# Nanobody substitutions at a surface of the thioesterase PaaI

The site on PaaI, a hydroxyphenylacetyl-CoA thioesterase from Pseudomonadota, poses a problem of mixed chemistry. A helix lies beside a set of strands, and together they display acidic, basic and nonpolar side chains at close quarters. A binder has to cover the nonpolar parts without stranding the charges between them.

The target sequence is: MALPTDPQALAEHVTTYMYNNDPASQALGARITHVAPGAARMSMTVRADMLNGHKTCHGGFIFALADSTFAFACNSRNLPTVAAGCSIDYVAPAFEGDQLEANATEYHLAGRTGVYDVEVTNQQGQRIAIFRGRSYRLRGAVVEDPQANQ

The starting nanobody is: DVQLVESGGGLVQPGGSLRLSCVASGFSVKENAMGWVRQAPGKGLEWVSDIYLGGPTDYADSVKGRFAISRDNAKNTLYLQMNRLKPEDTAVYYCARHSSTPRGRGPRSYDIAGQGTQVTVSS

This is the structural model for those sequences.
């Protein structure tokens, strides 16, 4: 089937393909709730097995949620893109049962590089973490169009 | 334009089954996170189940193991199979699309819902 030409439909198609081939995001229990060109949103429930000794969500799981959301945002135009570097600031604790949402948006594109901001909030809209990812674009396509350029 | 239409509700005895349908128009169910919520008489909305991009599903503890959400992309239709129904499942059931509006709303925010279908579980 030919790839969608509409940028929004393409973003949805690429994201579905990537998620189905992403055992890490699936194992995390992260769910894609929205995607657009240069943007993605994912949710995750904080499980008991994600807690540290202080009974809060381990920062590694919060990072994994933000990092996955960043990846879907930067690949959303079907241009294969990898992380070049990331940083995260944890600004409030998350607790068992919390419904976290990561919202990735494109801050800047220049040549092959991009900068994406990911905000992680809980079910009450409180900010849990702030993440910034730097991306690097590779050649090719995430999903190959079998009819294009054949 | 964008519309969701639920059907399949009715009166059923405890222990019975129903399958709810939700036909979408104006957008594709396969490309959106979708869910079911319900409202019992005199109560607020209660989340029941979600299905996400790529196919993963989640359920409220109260229905886990008894309800199954699914979709038929060719018919652009969302389903909720409800088994071993209990009187406490009595409610109006709404299908809904997850909000496309970012941030500040939290997870399980919906931007479109149908008019609902009544499910009554009574002996």
């Amino acid at each position: 089937m030919a790839l969608p030409t509409d940028p929004q439909a393409l973003a949805e198609h690429v994201t579905t393909y990537m998620y189905n081939n992403d055992p890490a995001s699936q194992a995390l229990g992260a769910r894609i709730t929205h995607v657009a060109p240069g943007a993605a949103r994912m949710s995750m429930t904080v499980r008991a097995d994600m807690l540290n000794g202080h009974k809060t969500c381990h920062g590694g799981f919060i990072f994994a949620l933000a990092d996955s959301t960043f990846a879907f945002a930067c690949n959303s135009r079907n241009l294969p893109t990898v992380a070049a570097g990331c940083s995260i600031d944890y600004v409030a604790p998350a607790f068992e049962g919390d419904q976290l949402e990561a919202n990735a948006t494109e801050y800047h594109l220049a040549g092959r590089t991009g900068v994406y901001d990911v905000e992680v909030t809980n079910q009450q809209g409180q900010r849990i973490a702030i993440f910034r990812g730097r991306s690097y674009r590779l050649r090719g396509a995430v999903v190959e169009d079998p009819q294009a350029n054949q | 334009d964008v519309q969701l239409v639920e059907s399949g509700g009715g009166l059923v005895q405890p222990g019975g089954s129903l399958r709810l349908s939700c036909v979408a128009s104006g957008f594709s169910v396969k490309e959106n996170a979708m869910g079911w919520v319900r409202q019992a008489p005199g109560k607020g909305l209660e989340w029941v189940s979600d299905i996400y991009l790529g196919g993963p599903t989640d359920y409220a503890d109260s229905v886990k193991g008894r309800f199954a959400i699914s979709r038929d992309n060719a018919k652009n239709t969302l389903y909720l199979q409800m088994n071993r129904l209990k009187p406490e499942d009595t409610a109006v059931y709404y299908c809904a699309r997850h909000s496309s509006t970012p941030r500040g709303r939290g997870p399980r925010s919906y931007d479109i819902a149908g008019q609902g279908t009544q499910v009554t579980v009574s002996s």

All structures and outcomes here are computed predictions, and none has been tested by experiment. Residues are numbered sequentially along each chain, not by an antibody scheme.

In the starting model, CDR1 and CDR2 meet the target's helix and the strand carrying R31 to T33, while CDR3 lies by target R41. Each mutant is compared with the parent sequence, meaning the best design up to that point.

1. P to V at position 56, in CDR2, ranks worse. The proline ring rests against target Y19 and R31, whereas the valine mutant has no reliably placed complex. Valine is similar in size, so the ring's shape or its restraint on the backbone may be what matters. Proline stays.

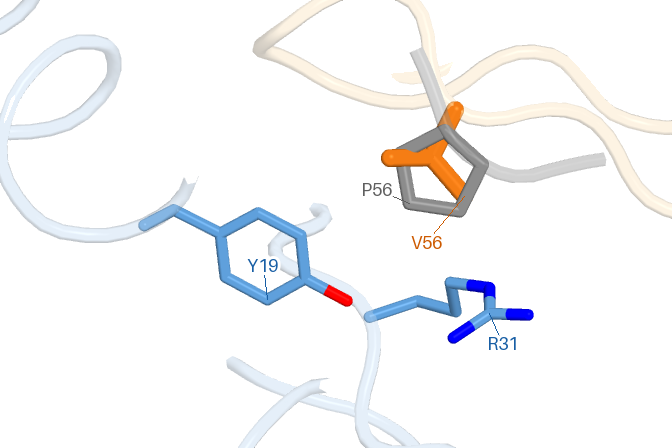
P to V at position 56 beside target Y19 and R31, with the old side chain gray, the new one orange and target residues blue. The close-ups each come from a single predicted structure, whose polar contacts are dashed; only those that persist from model to model count as bonds in the text.

2. With L to V at position 53, also in CDR2, predicted affinity decreases. Leucine leans on target I32, and the mutant's docking is uncertain. A shorter side chain that branches close to the backbone plausibly cannot reach as far across this nonpolar patch.

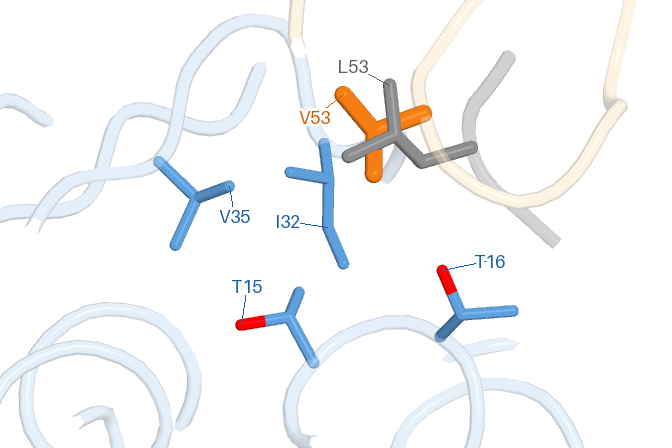
L to V at position 53, with target T15, T16, I32 and V35.

3. L to W at position 53 ranks far worse. No dependable binding mode emerges, but the indole is probably too bulky for the space beside target I32. With both a smaller and a larger hydrophobe losing, fit seems to count for more than hydrophobicity alone, and leucine is kept.

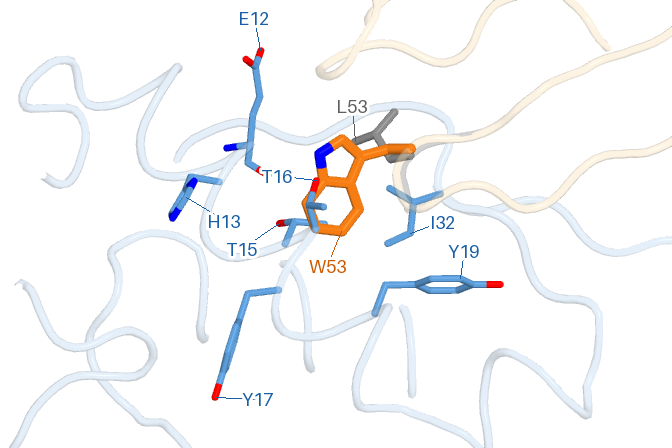
L to W at position 53, laid onto the parent's pose, among target residues including T16, Y19 and I32.

4. This mutant combines P to N at position 56, S to G at position 99 and P to S at position 102, and it is predicted to bind more weakly. In the parent sequence, P56 meets target Y19 and R31, the S99 backbone hydrogen-bonds to target R41, and P102 only grazes target R41 and N103. The new contacts cannot be assigned. Removing two prolines and adding a glycine may loosen CDR2 and CDR3, though no single substitution can be blamed.

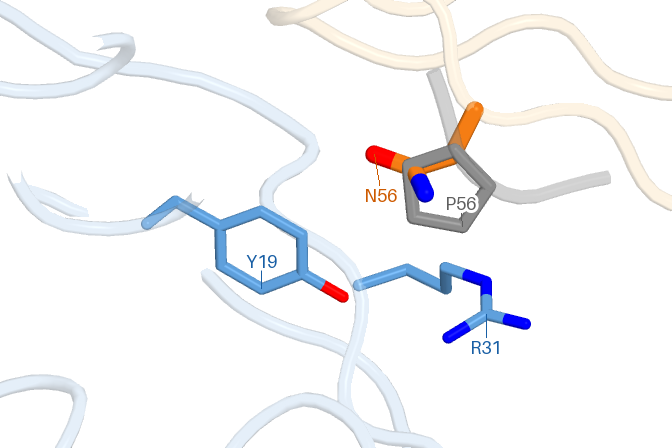
P to N at position 56, with target Y19 and R31.

5. Y to W at position 52 brings a predicted loss. This CDR2 tyrosine lies against target R31 and T33, and with tryptophan the nanobody's placement becomes doubtful. Aromatic character alone appears insufficient, perhaps because the wider ring sits poorly on the strand.

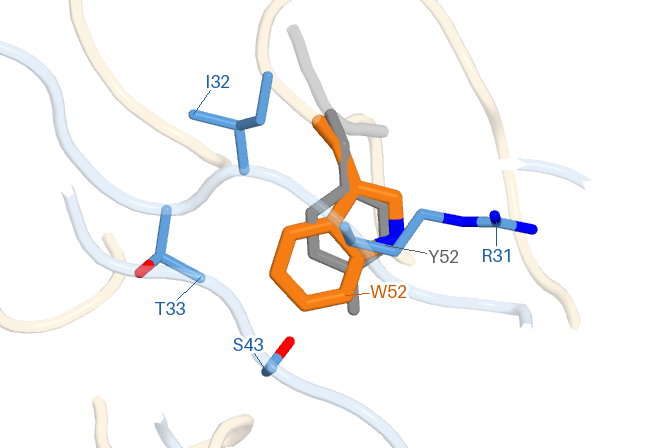
Y to W at position 52, with target R31, I32, T33 and S43.

6. Together, A to P at position 33, G to D at position 54 and S to D at position 99 rank far worse. The parent's A33, in CDR1, touches target T33, its G54 skims target T16 and N20, and its S99 backbone bonds to target R41. The mutant gives no trustworthy complex. Proline could distort CDR1, or a carboxylate could be crowded against the helix, but the three effects are not separable here.

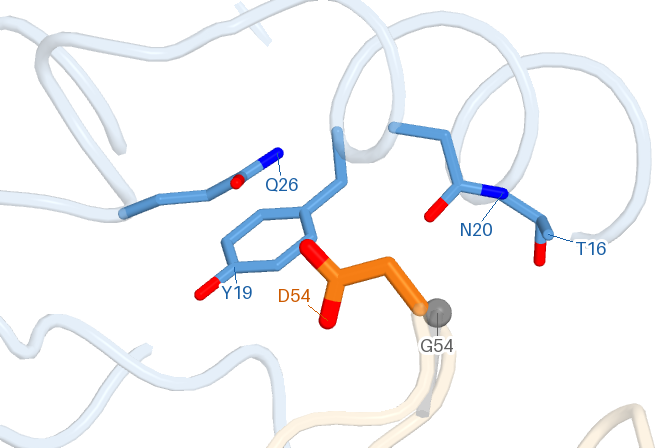
G to D at position 54, laid onto the parent's pose, with target T16, Y19, N20 and Q26.

7. Predicted affinity decreases sharply with D to P at position 58. This CDR2 aspartate forms a salt bridge with target R31. The mutant's orientation is unresolved, but proline has neither the charge for that pairing nor a backbone amide hydrogen, so it may both remove an anchor and disturb the local fold. The starting design remains the parent sequence.

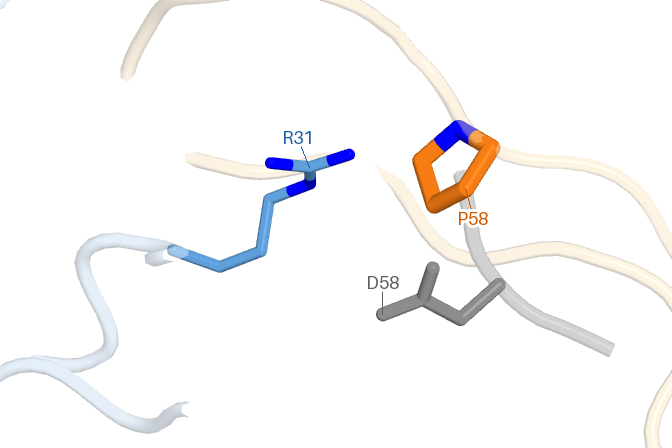
D to P at position 58, with target R31.

8. S to D at position 99, now alone, ranks better. Serine and aspartate both hydrogen-bond to target R41 through the backbone. Nearby in CDR3, the P102 backbone gains a bond to R41 while S100 loses one. The benefit may come from a small rearrangement of the loop or from general attraction to the arginine, although no salt bridge appears. This also points to the other two substitutions as the likely trouble in mutant 6. D99 is carried forward.

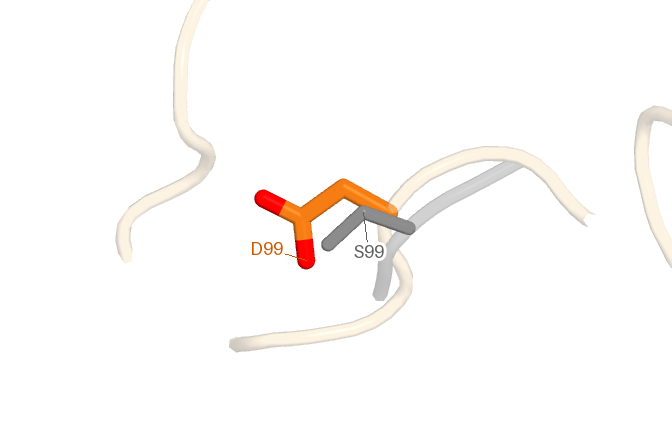
S to D at position 99, with no target residue near enough to be drawn.

9. D to Q at position 99 gives a large predicted loss. The parent's bond to target R41 uses backbone atoms that glutamine also has, yet the mutant cannot be docked with any certainty. Lost charge is an incomplete account, since neutral serine supports a defined complex. The contacts leave this result unexplained, and aspartate stays.

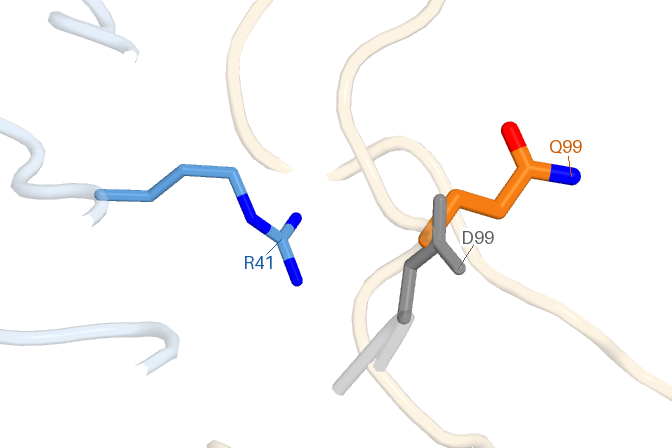
D to Q at position 99, with target R41.

10. The mutant with E to A at position 31, in CDR1, is predicted to bind more tightly. The binder's glutamate sits against target E12, bringing two negative charges together. Alanine keeps the contact without the charge, so relief of repulsion is the natural reading. This becomes the parent sequence.

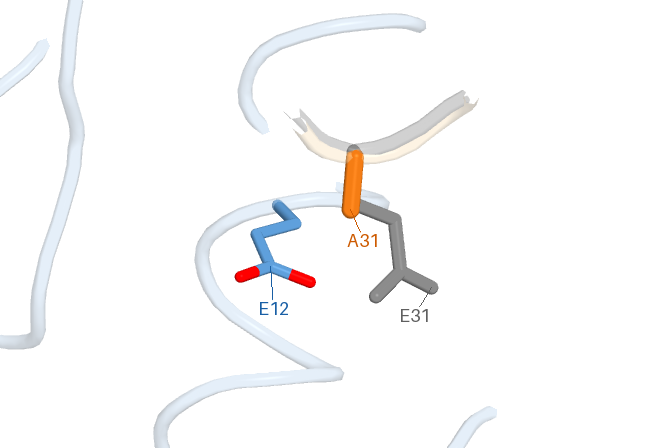
E to A at position 31, with target E12.

11. When A to S at position 31, G to A at position 54 and D to R at position 99 are combined, predicted affinity increases. The serine hydroxyl hydrogen-bonds to target E12, which alanine merely touches. The methyl of A54 settles against target T16 and Y19, where glycine hardly reaches the helix. R99 keeps the backbone bond to target R41, lies along that residue despite their like charges, and forms a salt bridge with target E101, which may offset the repulsion. Elsewhere, binder L53 adds contacts with target H34 and V35, and binder P107 gains target S43 while losing Q123. Backbone bonds from binder P102 to target R41 and from binder R103 to target N103 disappear. Each substitution looks chemically sensible, but none is tested alone, and all three are carried forward.

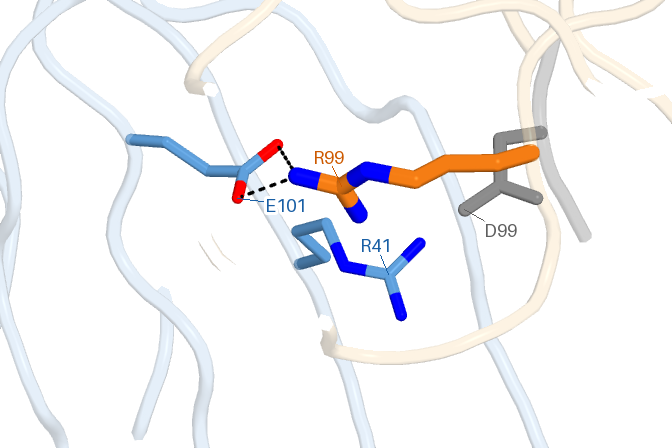
D to R at position 99, with target R41 and E101.

12. S to R at position 31, D to E at position 58 and S to T at position 100 rank worse as a set. The new arginine replaces serine's hydrogen bond with salt bridges to target D6 and E12. E58 still pairs with target R31, and T100 retains the backbone bond to target R41, while binder R108 loses touch with target Q99. These contacts do not readily explain the outcome. Perhaps the longer charged side chains cost more to order and desolvate than they return. The parent sequence is unchanged.

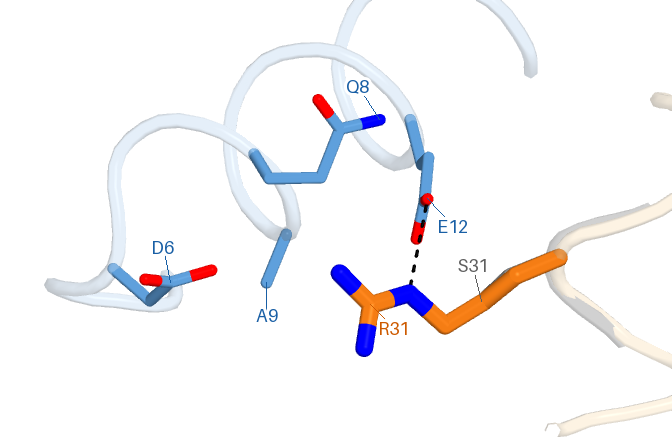
S to R at position 31, with target D6, Q8, A9 and E12.

13. A mutant carrying A to G at position 54, Y to F at position 110 and D to E at position 111 is predicted to bind far more weakly. Glycine gives up alanine's contact with target T16 and Y19 and only brushes T16 and N20. Framework positions 110 and 111 have no persistent contact with the target before or after. Even so, the binder loses the R99 salt bridge to target E101, the T101 backbone bond to target R41 and the P107 contact with target S43. The framework pair may support CDR3 indirectly, but its effect cannot be separated from that of the missing methyl.

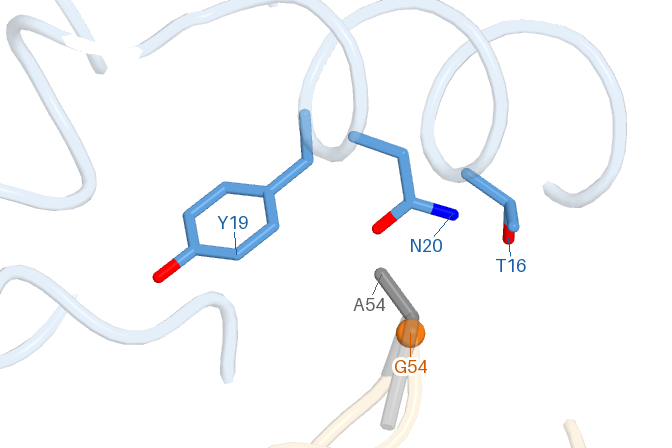
A to G at position 54, with target T16, Y19 and N20.

14. P to N at position 102, in CDR3, leaves predicted affinity about the same. Asparagine hydrogen-bonds to target R41, which proline scarcely reaches. Binder R105 gains a salt bridge with target E119 and a bond to the target G125 backbone, but also approaches the like charge of target R127. Meanwhile, binder P107 loses its contacts with target S43 and L100. Polar gains and packing losses seem to cancel, and proline is retained.

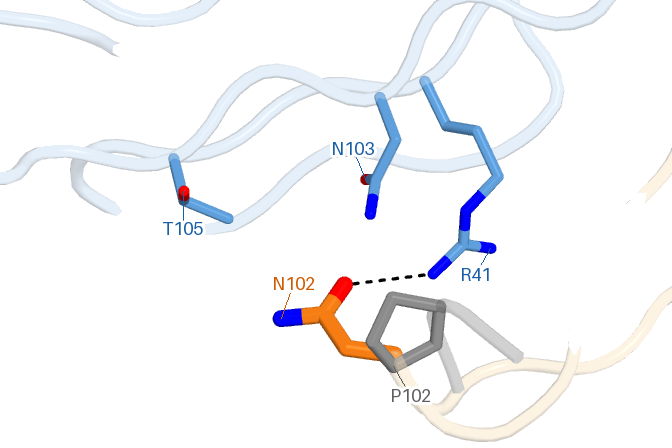
P to N at position 102, with target R41, N103 and T105.

15. Y to F at position 52 ranks about level with the parent sequence. Either ring covers target R31, I32 and T33, although binder R108 loses its contact with target Q99 in the mutant. The hydroxyl appears dispensable, and the earlier tryptophan result suggests that a single six-membered ring is the useful feature. Tyrosine stays.

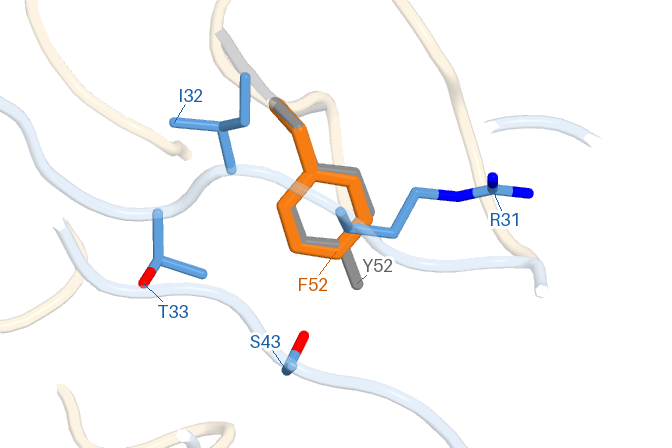
Y to F at position 52, with target R31, I32, T33 and S43.

The best design overall is mutant 11, which differs from the start by E to S at position 31, G to A at position 54 and S to R at position 99. It ranks far better than the starting nanobody, and its interface is predicted with moderate confidence.

Its sequence is: DVQLVESGGGLVQPGGSLRLSCVASGFSVKSNAMGWVRQAPGKGLEWVSDIYLAGPTDYADSVKGRFAISRDNAKNTLYLQMNRLKPEDTAVYYCARHRSTPRGRGPRSYDIAGQGTQVTVSS

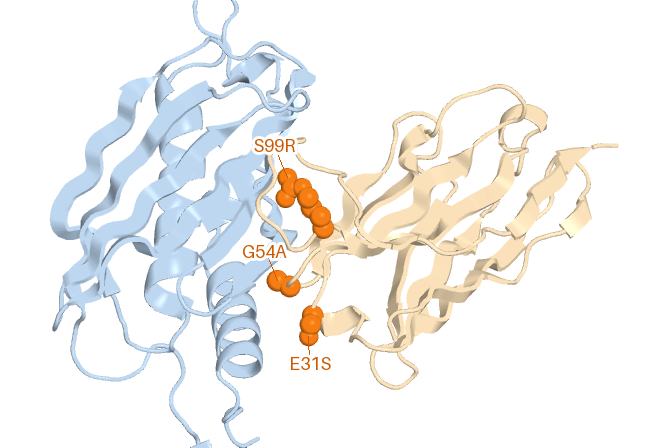
The whole final complex, with the target pale blue, the binder pale orange and side chains that differ from the start as orange spheres.

For this target, the predictions favor a closely fitted CDR2. That means tyrosine or phenylalanine at position 52, proline at 56 against target Y19 and R31, and aspartate at 58 to pair with that arginine. Leucine suits position 53, where it covers target I32, H34 and V35 and bonds backbone to backbone with I32. Facing the helix, the favored residues are small and neutral: alanine or serine at 31 beside target E12 and, on evidence from combined substitutions only, alanine at 54.

In CDR3, the best model holds target R41 through the backbone of positions 99 to 101, with an arginine at 99 reaching target E101. Binder P107 and R108 extend the interface around target Q99. Position 99 follows no simple charge rule, since aspartate also gives a predicted gain over serine.

The predictions argue against glutamate at 31, tryptophan at 52 or 53, valine at 53 or 56, proline at 58 and glutamine at 99. They also caution against judging a design by its added salt bridges, which do not reliably raise predicted affinity at this site.